Q: The target is a hemerythrin-like domain-containing protein from Sordariomycetes.

Target sequence: MSDSAAEEPQAAATAAQPTGQAAPAQPELPPLTPAEFKIYNHMAEKMEYFHNYFRHEWTLLHDAATSGRRPRNMTLKQFLEAGLEFARHLTGHHNIEEVHVFPMLAERMPEFRGGRAELLRQHKEIHKGLDVFEAYLHSCLNRETELELGVLREKMDGWGAVLWTHLDQEVATLGAENMRRYWTKEEMGRMRM

Starting minibinder sequence: MEEILSRLSEEDKKILDSVRDTIDAAWLLFFYFPDDPDFLKIKAEYMPDGNYEELVEYLRKFR

Co-folded model of the target and the binder:
């Protein structure tokens, strides 16, 4: 077997990988053409588009929480409402996935089944932290407490690492090389939006 | 559009409300009505280049 630079341990250790218990690898599949790659990668690309909204909103909130300064163009009420909107949107996005997307994928993909559903475990952990985050923002909005950006940071950091890992790992799991193991090109075409 | 949306389950209406005004609202409708001729006309009119923003603006009319 010829040695491959792509098998270097550090490269494998640093790359975003599909989540869950490792499905059997298929390293000898022929390379995808650019046209085939686009077909097989379309769900990952769409998901990344959605995830960039969450990265943007997280960063806006987290930058304020870290710096101790609200954005200059936002009132306190607008800032609190932006945080609550982020939470509402993320919750709804995950509900769409859990009701409609993951069950369809689970028909063939072990990554979405039972004890191998790491993405679902991550959802649960994220929403546990998100509930605490939402409750804090509501208490600020209804004037039970004053917003303290250091406290907001604490309410974000506890689940933020899982969120950012999740945003990457879901896309990797939907990546072309993984999807081609389970679905035909025709079936991928019926998944488009 | 109101007729199409009225066919959603109560669970799906809750999900739609949670993502209304975001690109996920458009995403949700693709799961329910992928071949519906009325939805396909709306998609062709409001997403000619795959941009969700015009469709999201249109959907706001049906809150």
């Amino acid at each position: 077997m010829s040695d491959s630079a792509a098998e270097e341990p550090q490269a494998a250790a640093t790359a975003a990988q599909p989540t869950g218990q490792a499905a059997p690898a298929q390293p000898e599949l022929p390379p995808l053409t650019p046209a085939e790659f686009k077909i097989y990668n379309h769900m990952a690309e769409k998901m990344e588009y959605f995830h960039n909204y969450f990265r943007h909103e997280w960063t806006l909130l987290h930058d304020a929480a870290t710096s101790g300064r609200r954005p200059r163009n936002m009132t306190l009420k607008q800032f609190l409402e932006a945080g609550l909107e982020f939470a509402r949107h993320l919750t709804g996005h995950h509900n769409i996935e859990e009701v409609h997307v993951f069950p369809m994928l689970a028909e063939r993909m072990p990554e979405f089944r039972g004890g191998r559903a790491e993405l679902l475990r991550q959802h649960k952990e994220i929403h546990k932290g998100l509930d605490v985050f939402e409750a804090y923002l509501h208490s600020c909005l209804n004037r039970e407490t004053e917003l303290e950006l250091g406290v907001l940071r604490e309410k974000m950091d506890g689940w933020g690492a899982v969120l950012w890992t999740h945003l990457d790992q879901e896309v990797a799991t939907l990546g072309a090389e993984n999807m081609r193991r389970y679905w035909t090109k025709e079936e991928m075409g019926r998944m488009r939006m | 559009m109101e007729e199409i949306l009225s066919r959603l389950s109560e669970e799906d209406k809750k999900i739609l409300d949670s993502v209304r005004d975001t690109i996920d609202a458009a995403w949700l409708l693709f799961f329910y009505f992928p071949d519906d001729p009325d939805f396909l006309k709306i998609k062709a009119e409001y997403m000619p280049d795959g941009n969700y923003e015009e469709l999201v603006e249109y959907l706001r009319k049906f809150r």

A: Every structure and binding outcome here is a prediction from a modelled interface, not a measurement.

Q: What does the first trial, Arg20→Tyr in a binder loop, do?

A: Arg20 has no consistent contact with the target. With tyrosine, computed binding is about the same, so the start remains the parent sequence. The ring rests on target Arg88, and binder Asp21 gains a salt bridge to that arginine but also sits near the like-charged target Glu85. These effects may cancel.

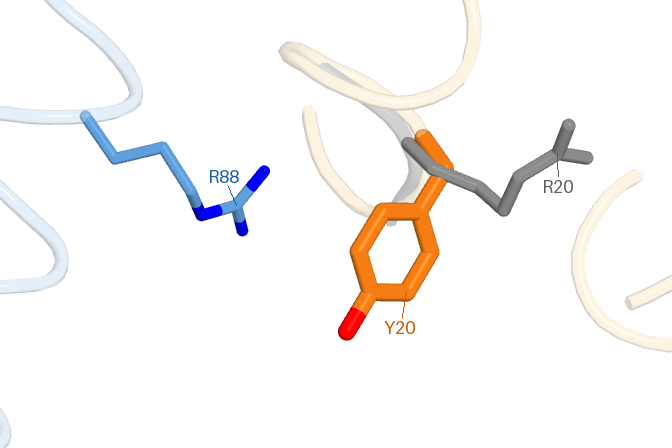
Arg20→Tyr beside target Arg88, with the old side chain gray, the new one orange and the target blue. Throughout, dashed lines are the polar contacts of just the one model drawn; the text goes by what most predictions agree on, which may be fewer bonds.

Q: And Thr22→Leu, in the same loop?

A: Thr22 lies against target His89 and hydrogen-bonds to it. The variant is predicted to bind worse and is dropped. Leucine lacks the hydroxyl for that bond, which may matter, but the model cannot place this binder reliably, so its contacts are unknown.

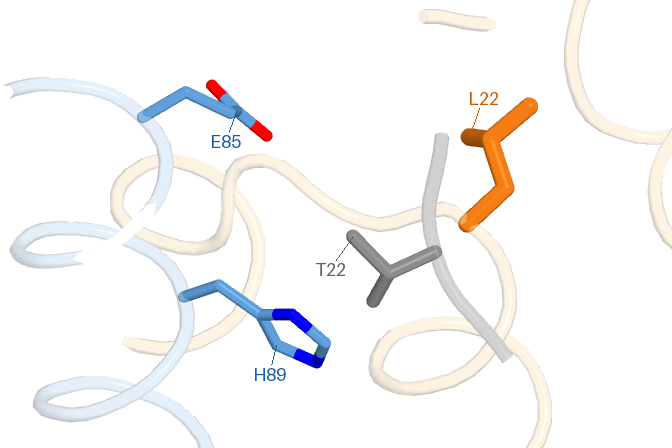
Thr22→Leu laid onto the parent sequence's pose, with target Glu85 and His89.

Q: What about Ile23→Pro, at the start of helix 3?

A: Ile23 sits on the target's aromatic patch of Tyr49, Phe50 and Tyr53. Computed binding goes up, and this becomes the parent sequence. Proline touches the same rings, while binder Trp27 gains a hydrogen bond to the backbone of target Arg192 and helix 2 loses some contacts. Proline is well suited to a helix's first turn, so it may steady this end while still offering the rings a nonpolar surface.

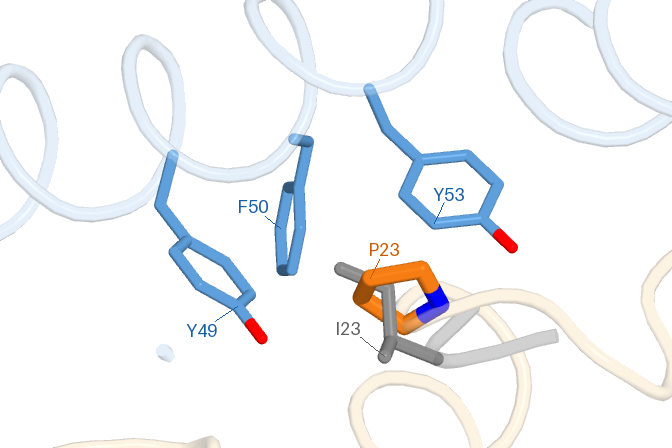
Ile23→Pro with target Tyr49, Phe50 and Tyr53.

Q: How does Asp24→Glu fare next door?

A: Asp24 hydrogen-bonds to target His93 and touches target Ile96. Predicted binding holds level, and the parent sequence stays. Glutamate keeps the bond and reaches target Phe50, but binder Thr22 and Trp27 lose some packing, perhaps offsetting the longer reach.

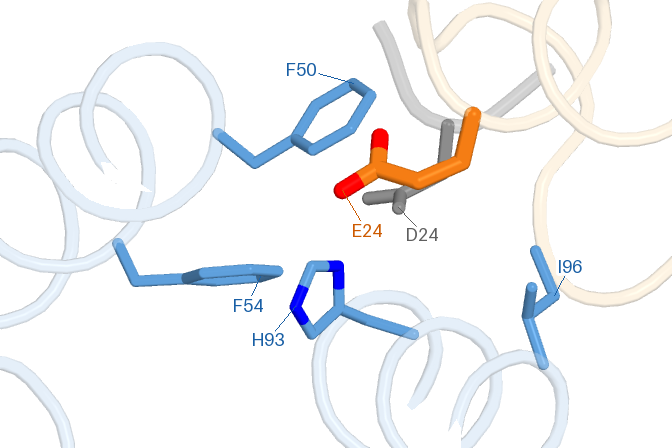
Asp24→Glu with target Phe50, Phe54, His93 and Ile96.

Q: What happens with Tyr32→Val, at the far end of helix 3?

A: Tyr32 only grazes target His100 in the parent sequence. The variant is more likely to bind, by the model, and is carried forward. Valine settles against His100, while binder Asp12 hydrogen-bonds to that histidine and binder Glu11 and Ile15 meet target Val99 and Asn95, respectively. The smaller side chain probably lets helix 2 sit closer.

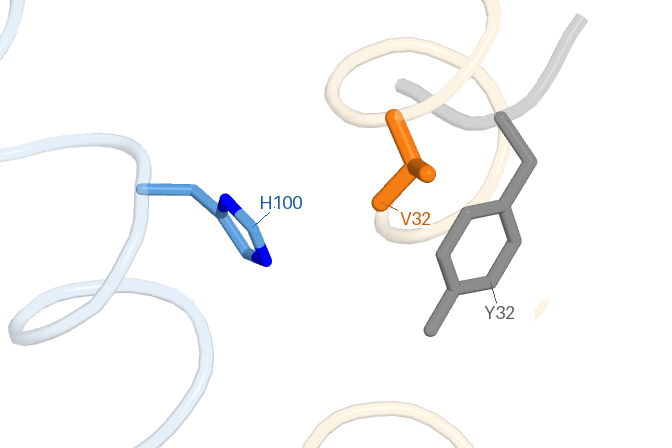
Tyr32→Val beside target His100.

Q: And the neighbouring edit, Phe31→Leu?

A: Phe31 touches target His100, Val101, Met104 and Arg192, and its backbone hydrogen-bonds to Arg192. Leucine is predicted to bind better and joins the parent sequence. It keeps only the His100 and Val101 contacts, so added contact cannot explain the gain. A compact aliphatic side chain may simply fit here more easily than a ring.

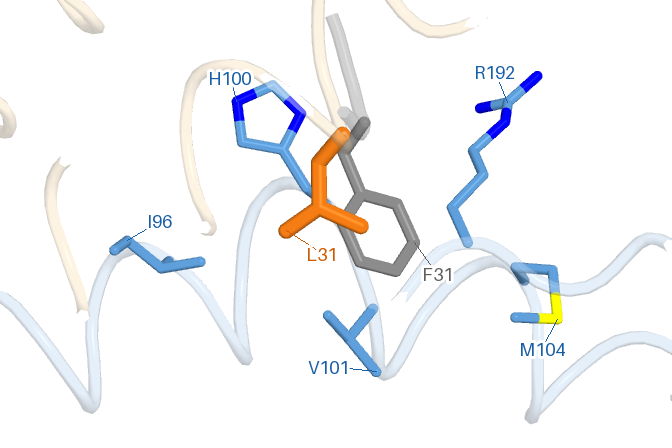
Phe31→Leu with target Ile96, His100, Val101, Met104 and Arg192.

Q: What does Leu28→Ser do, in the middle of helix 3?

A: Leu28 leans on target Ile96. Computed binding goes down, so leucine stays. Serine still touches Ile96, but a small polar group probably covers that hydrophobic side chain poorly. Contacts gained by binder Ile15 and Tyr52 apparently do not compensate.

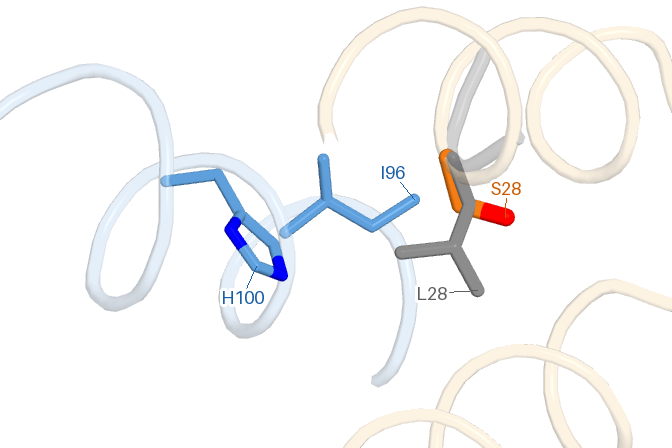
Leu28→Ser with target Ile96 and His100.

Q: Over in helix 5, what about Tyr52→Ile?

A: Tyr52 lies against target Tyr49 and Phe50. By the model, the variant is more likely to bind, and it becomes the parent sequence. Isoleucine keeps Tyr49 and trades Phe50 for target Met193, while binder Phe30 gains contact with target Met191, Arg192 and Met193. The benefit may come from a snugger fit around the target's C-terminal tail.

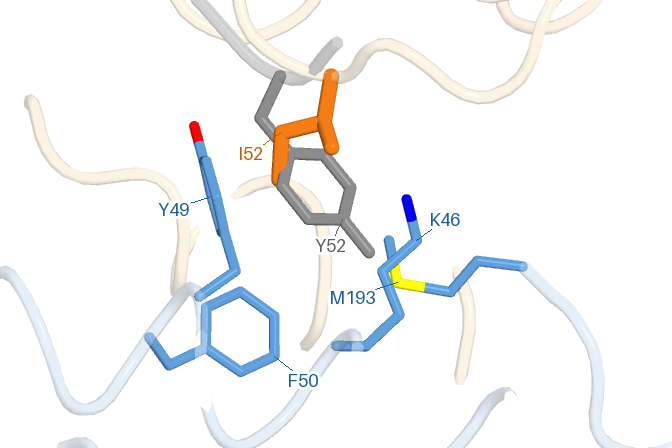
Tyr52→Ile with target Lys46, Tyr49, Phe50 and Met193.

Q: How does Phe30→Val turn out, back in helix 3?

A: Phe30 spans those same target residues, Met191 to Met193. Computed binding barely moves, and the edit is not kept. Valine touches only Met193, while binder Ile52 gains target Phe50 and binder Glu53 packs against target Tyr49. Either these compensate, or the ring's wider reach adds little.

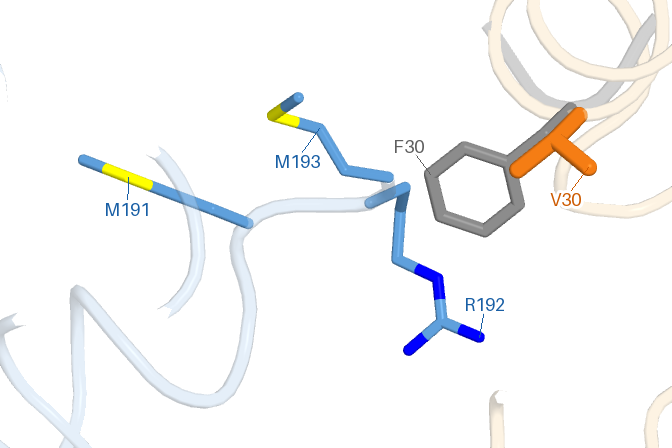
Phe30→Val with target Met191, Arg192 and Met193.

Q: What about Asp24→Ser?

A: Asp24 still has its hydrogen bond to target His93 and its packing against His93 and Ile96. The variant is predicted to bind about as well, leaving the parent sequence unchanged. Serine gives up the packing but keeps the bond, which suggests that the bond matters more than charge or size.

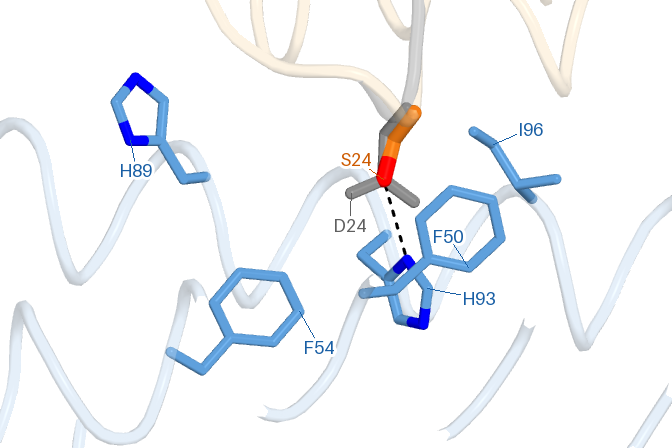
Asp24→Ser with target Phe50, Phe54, His89, His93 and Ile96.

Q: And Val19→Gly, in helix 2?

A: Val19 rests over target Gly92. Computed binding falls sharply, and valine is retained. Glycine just brushes target His89, and contacts shift as far away as the target's tail, where binder Phe30 loses Met191 and Arg192. Valine probably fills the hollow left by Gly92's lack of a side chain. Glycine cannot, and it may also loosen the binder's helix.

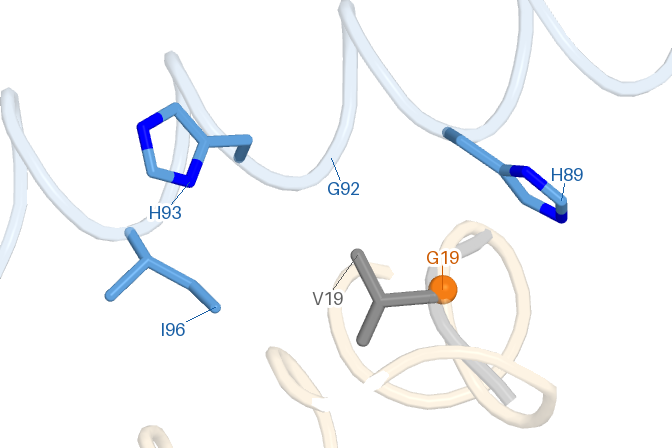
Val19→Gly with target His89, Gly92, His93 and Ile96.

Q: What does the trial of Val32→Phe show?

A: Val32 sits against target His100. The variant is far less likely to bind, by the model, and is set aside. Phenylalanine also touches His100, but binder Glu11, Ile15 and Asp24 lose their contacts with target Val99, Asn95 and Ile96, respectively. Like the earlier tyrosine, a bulky ring here seems to hold helix 2 away from the target.

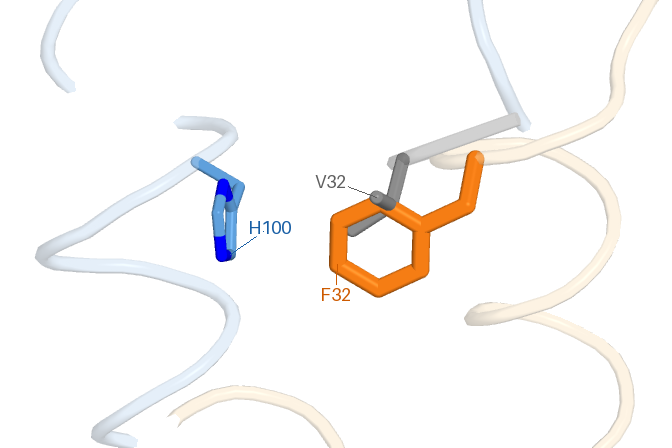
Val32→Phe beside target His100.

Q: How about Ser18→Gln, in helix 2?

A: Ser18 touches target Arg88. Predicted binding is essentially unchanged, so serine stays. Glutamine lies along target Arg88 and Gly92, hydrogen-bonding to Arg88 through its backbone and to target Asn95 through its side chain. Those bonds may only repay the cost of ordering a flexible side chain and displacing water.

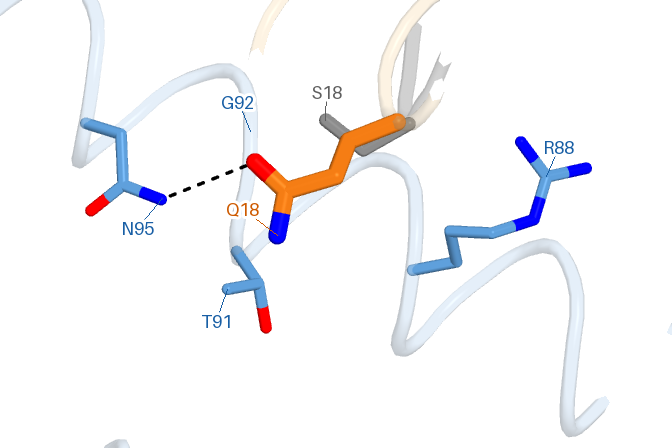
Ser18→Gln with target Arg88, Thr91, Gly92 and Asn95.

Q: What happens with Leu31→Tyr?

A: Leu31 nestles against target His100 and Val101. Tyrosine is predicted to bind far worse, and the parent sequence keeps leucine. The new residue retains both contacts and adds packing and hydrogen bonds with target Arg192, while binder Phe30 loses target Met191. The contacts alone do not explain so large a drop. Since phenylalanine also trails leucine, an aromatic ring may crowd this spot.

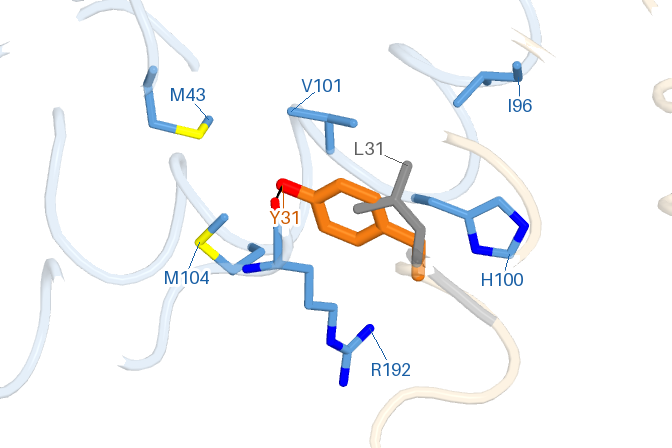
Leu31→Tyr with target Met43, Ile96, His100, Val101, Met104 and Arg192.

Q: And Asp17→Asn, in helix 2?

A: Asp17 makes only glancing contact with target Arg88. Computed binding stays about level, and the edit is not carried forward. Asparagine is just as peripheral, so the negative charge here probably contributes little.

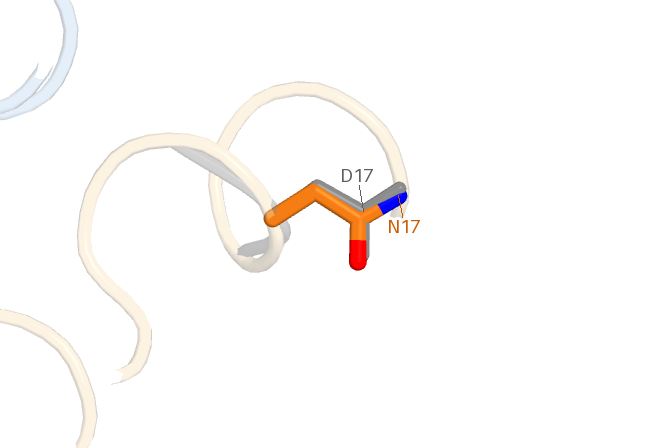
Asp17→Asn, with no target residue close enough to be drawn.

Q: What does Asp24→Leu do?

A: Asp24 hydrogen-bonds to target His93 and touches target Ile96, as before. The variant is less likely to bind, by the model, so aspartate remains. Leucine presses against target Phe50 and His93 without the bond, and binder Pro23 loses its own contact with Phe50. Glutamate and serine both keep the bond and are tolerated, so its loss is the likely cause.

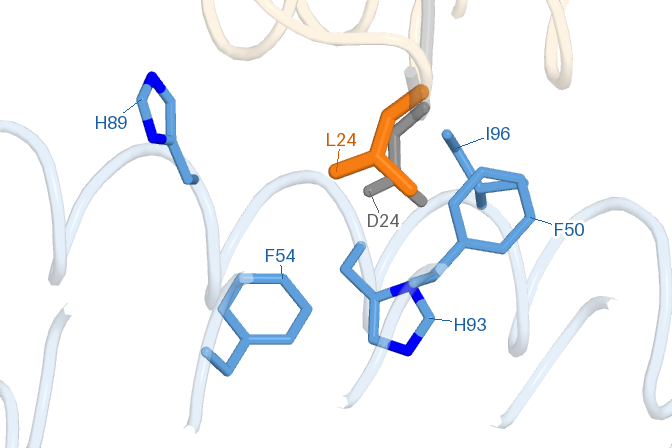
Asp24→Leu with target Phe50, Phe54, His89, His93 and Ile96.

Q: Which design ranks best overall?

A: The one carrying Ile23→Pro, Phe31→Leu, Tyr32→Val and Tyr52→Ile. It is predicted to bind far better than the start, and its interface is modelled with confidence.

Final sequence: MEEILSRLSEEDKKILDSVRDTPDAAWLLFLVFPDDPDFLKIKAEYMPDGNIEELVEYLRKFR

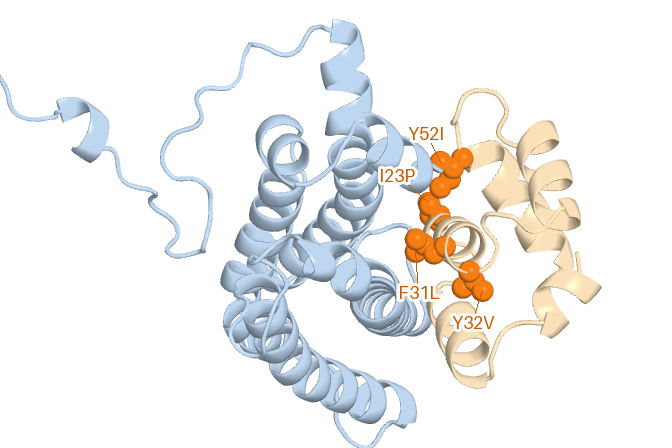
The whole final complex, with the target pale blue, the binder pale orange and the side chains that differ from the start as orange spheres.

Q: What does this target want from a binder?

A: The predictions favor a mostly nonpolar face on helix 3. At its centre, binder Trp27 contacts target Met47, Phe50, His93, Ile96, Glu97, Val101 and Met193, though no trial tests it. Around it, they favor proline at binder position 23 against the aromatic patch and leucine at 28 over target Ile96. From the other helices, they favor valine at 19 over target Gly92 and isoleucine at 52 between target Tyr49 and Met193.

Near target His100 and Val101, the model prefers compact aliphatic side chains, leucine at binder position 31 and valine at 32. Position 24 appears to need a hydrogen-bonding partner for target His93, with aspartate, glutamate and serine about equal. Binder positions 17, 18, 20 and 30 tolerate the edits tried, without predicted gain.

The predictions weigh most heavily against aromatic rings at binder positions 31 and 32 and glycine at 19, and also against serine at 28 and leucine at 22 or 24. Throughout, they seem to reward a side chain that fits its place over one that merely touches more of the target.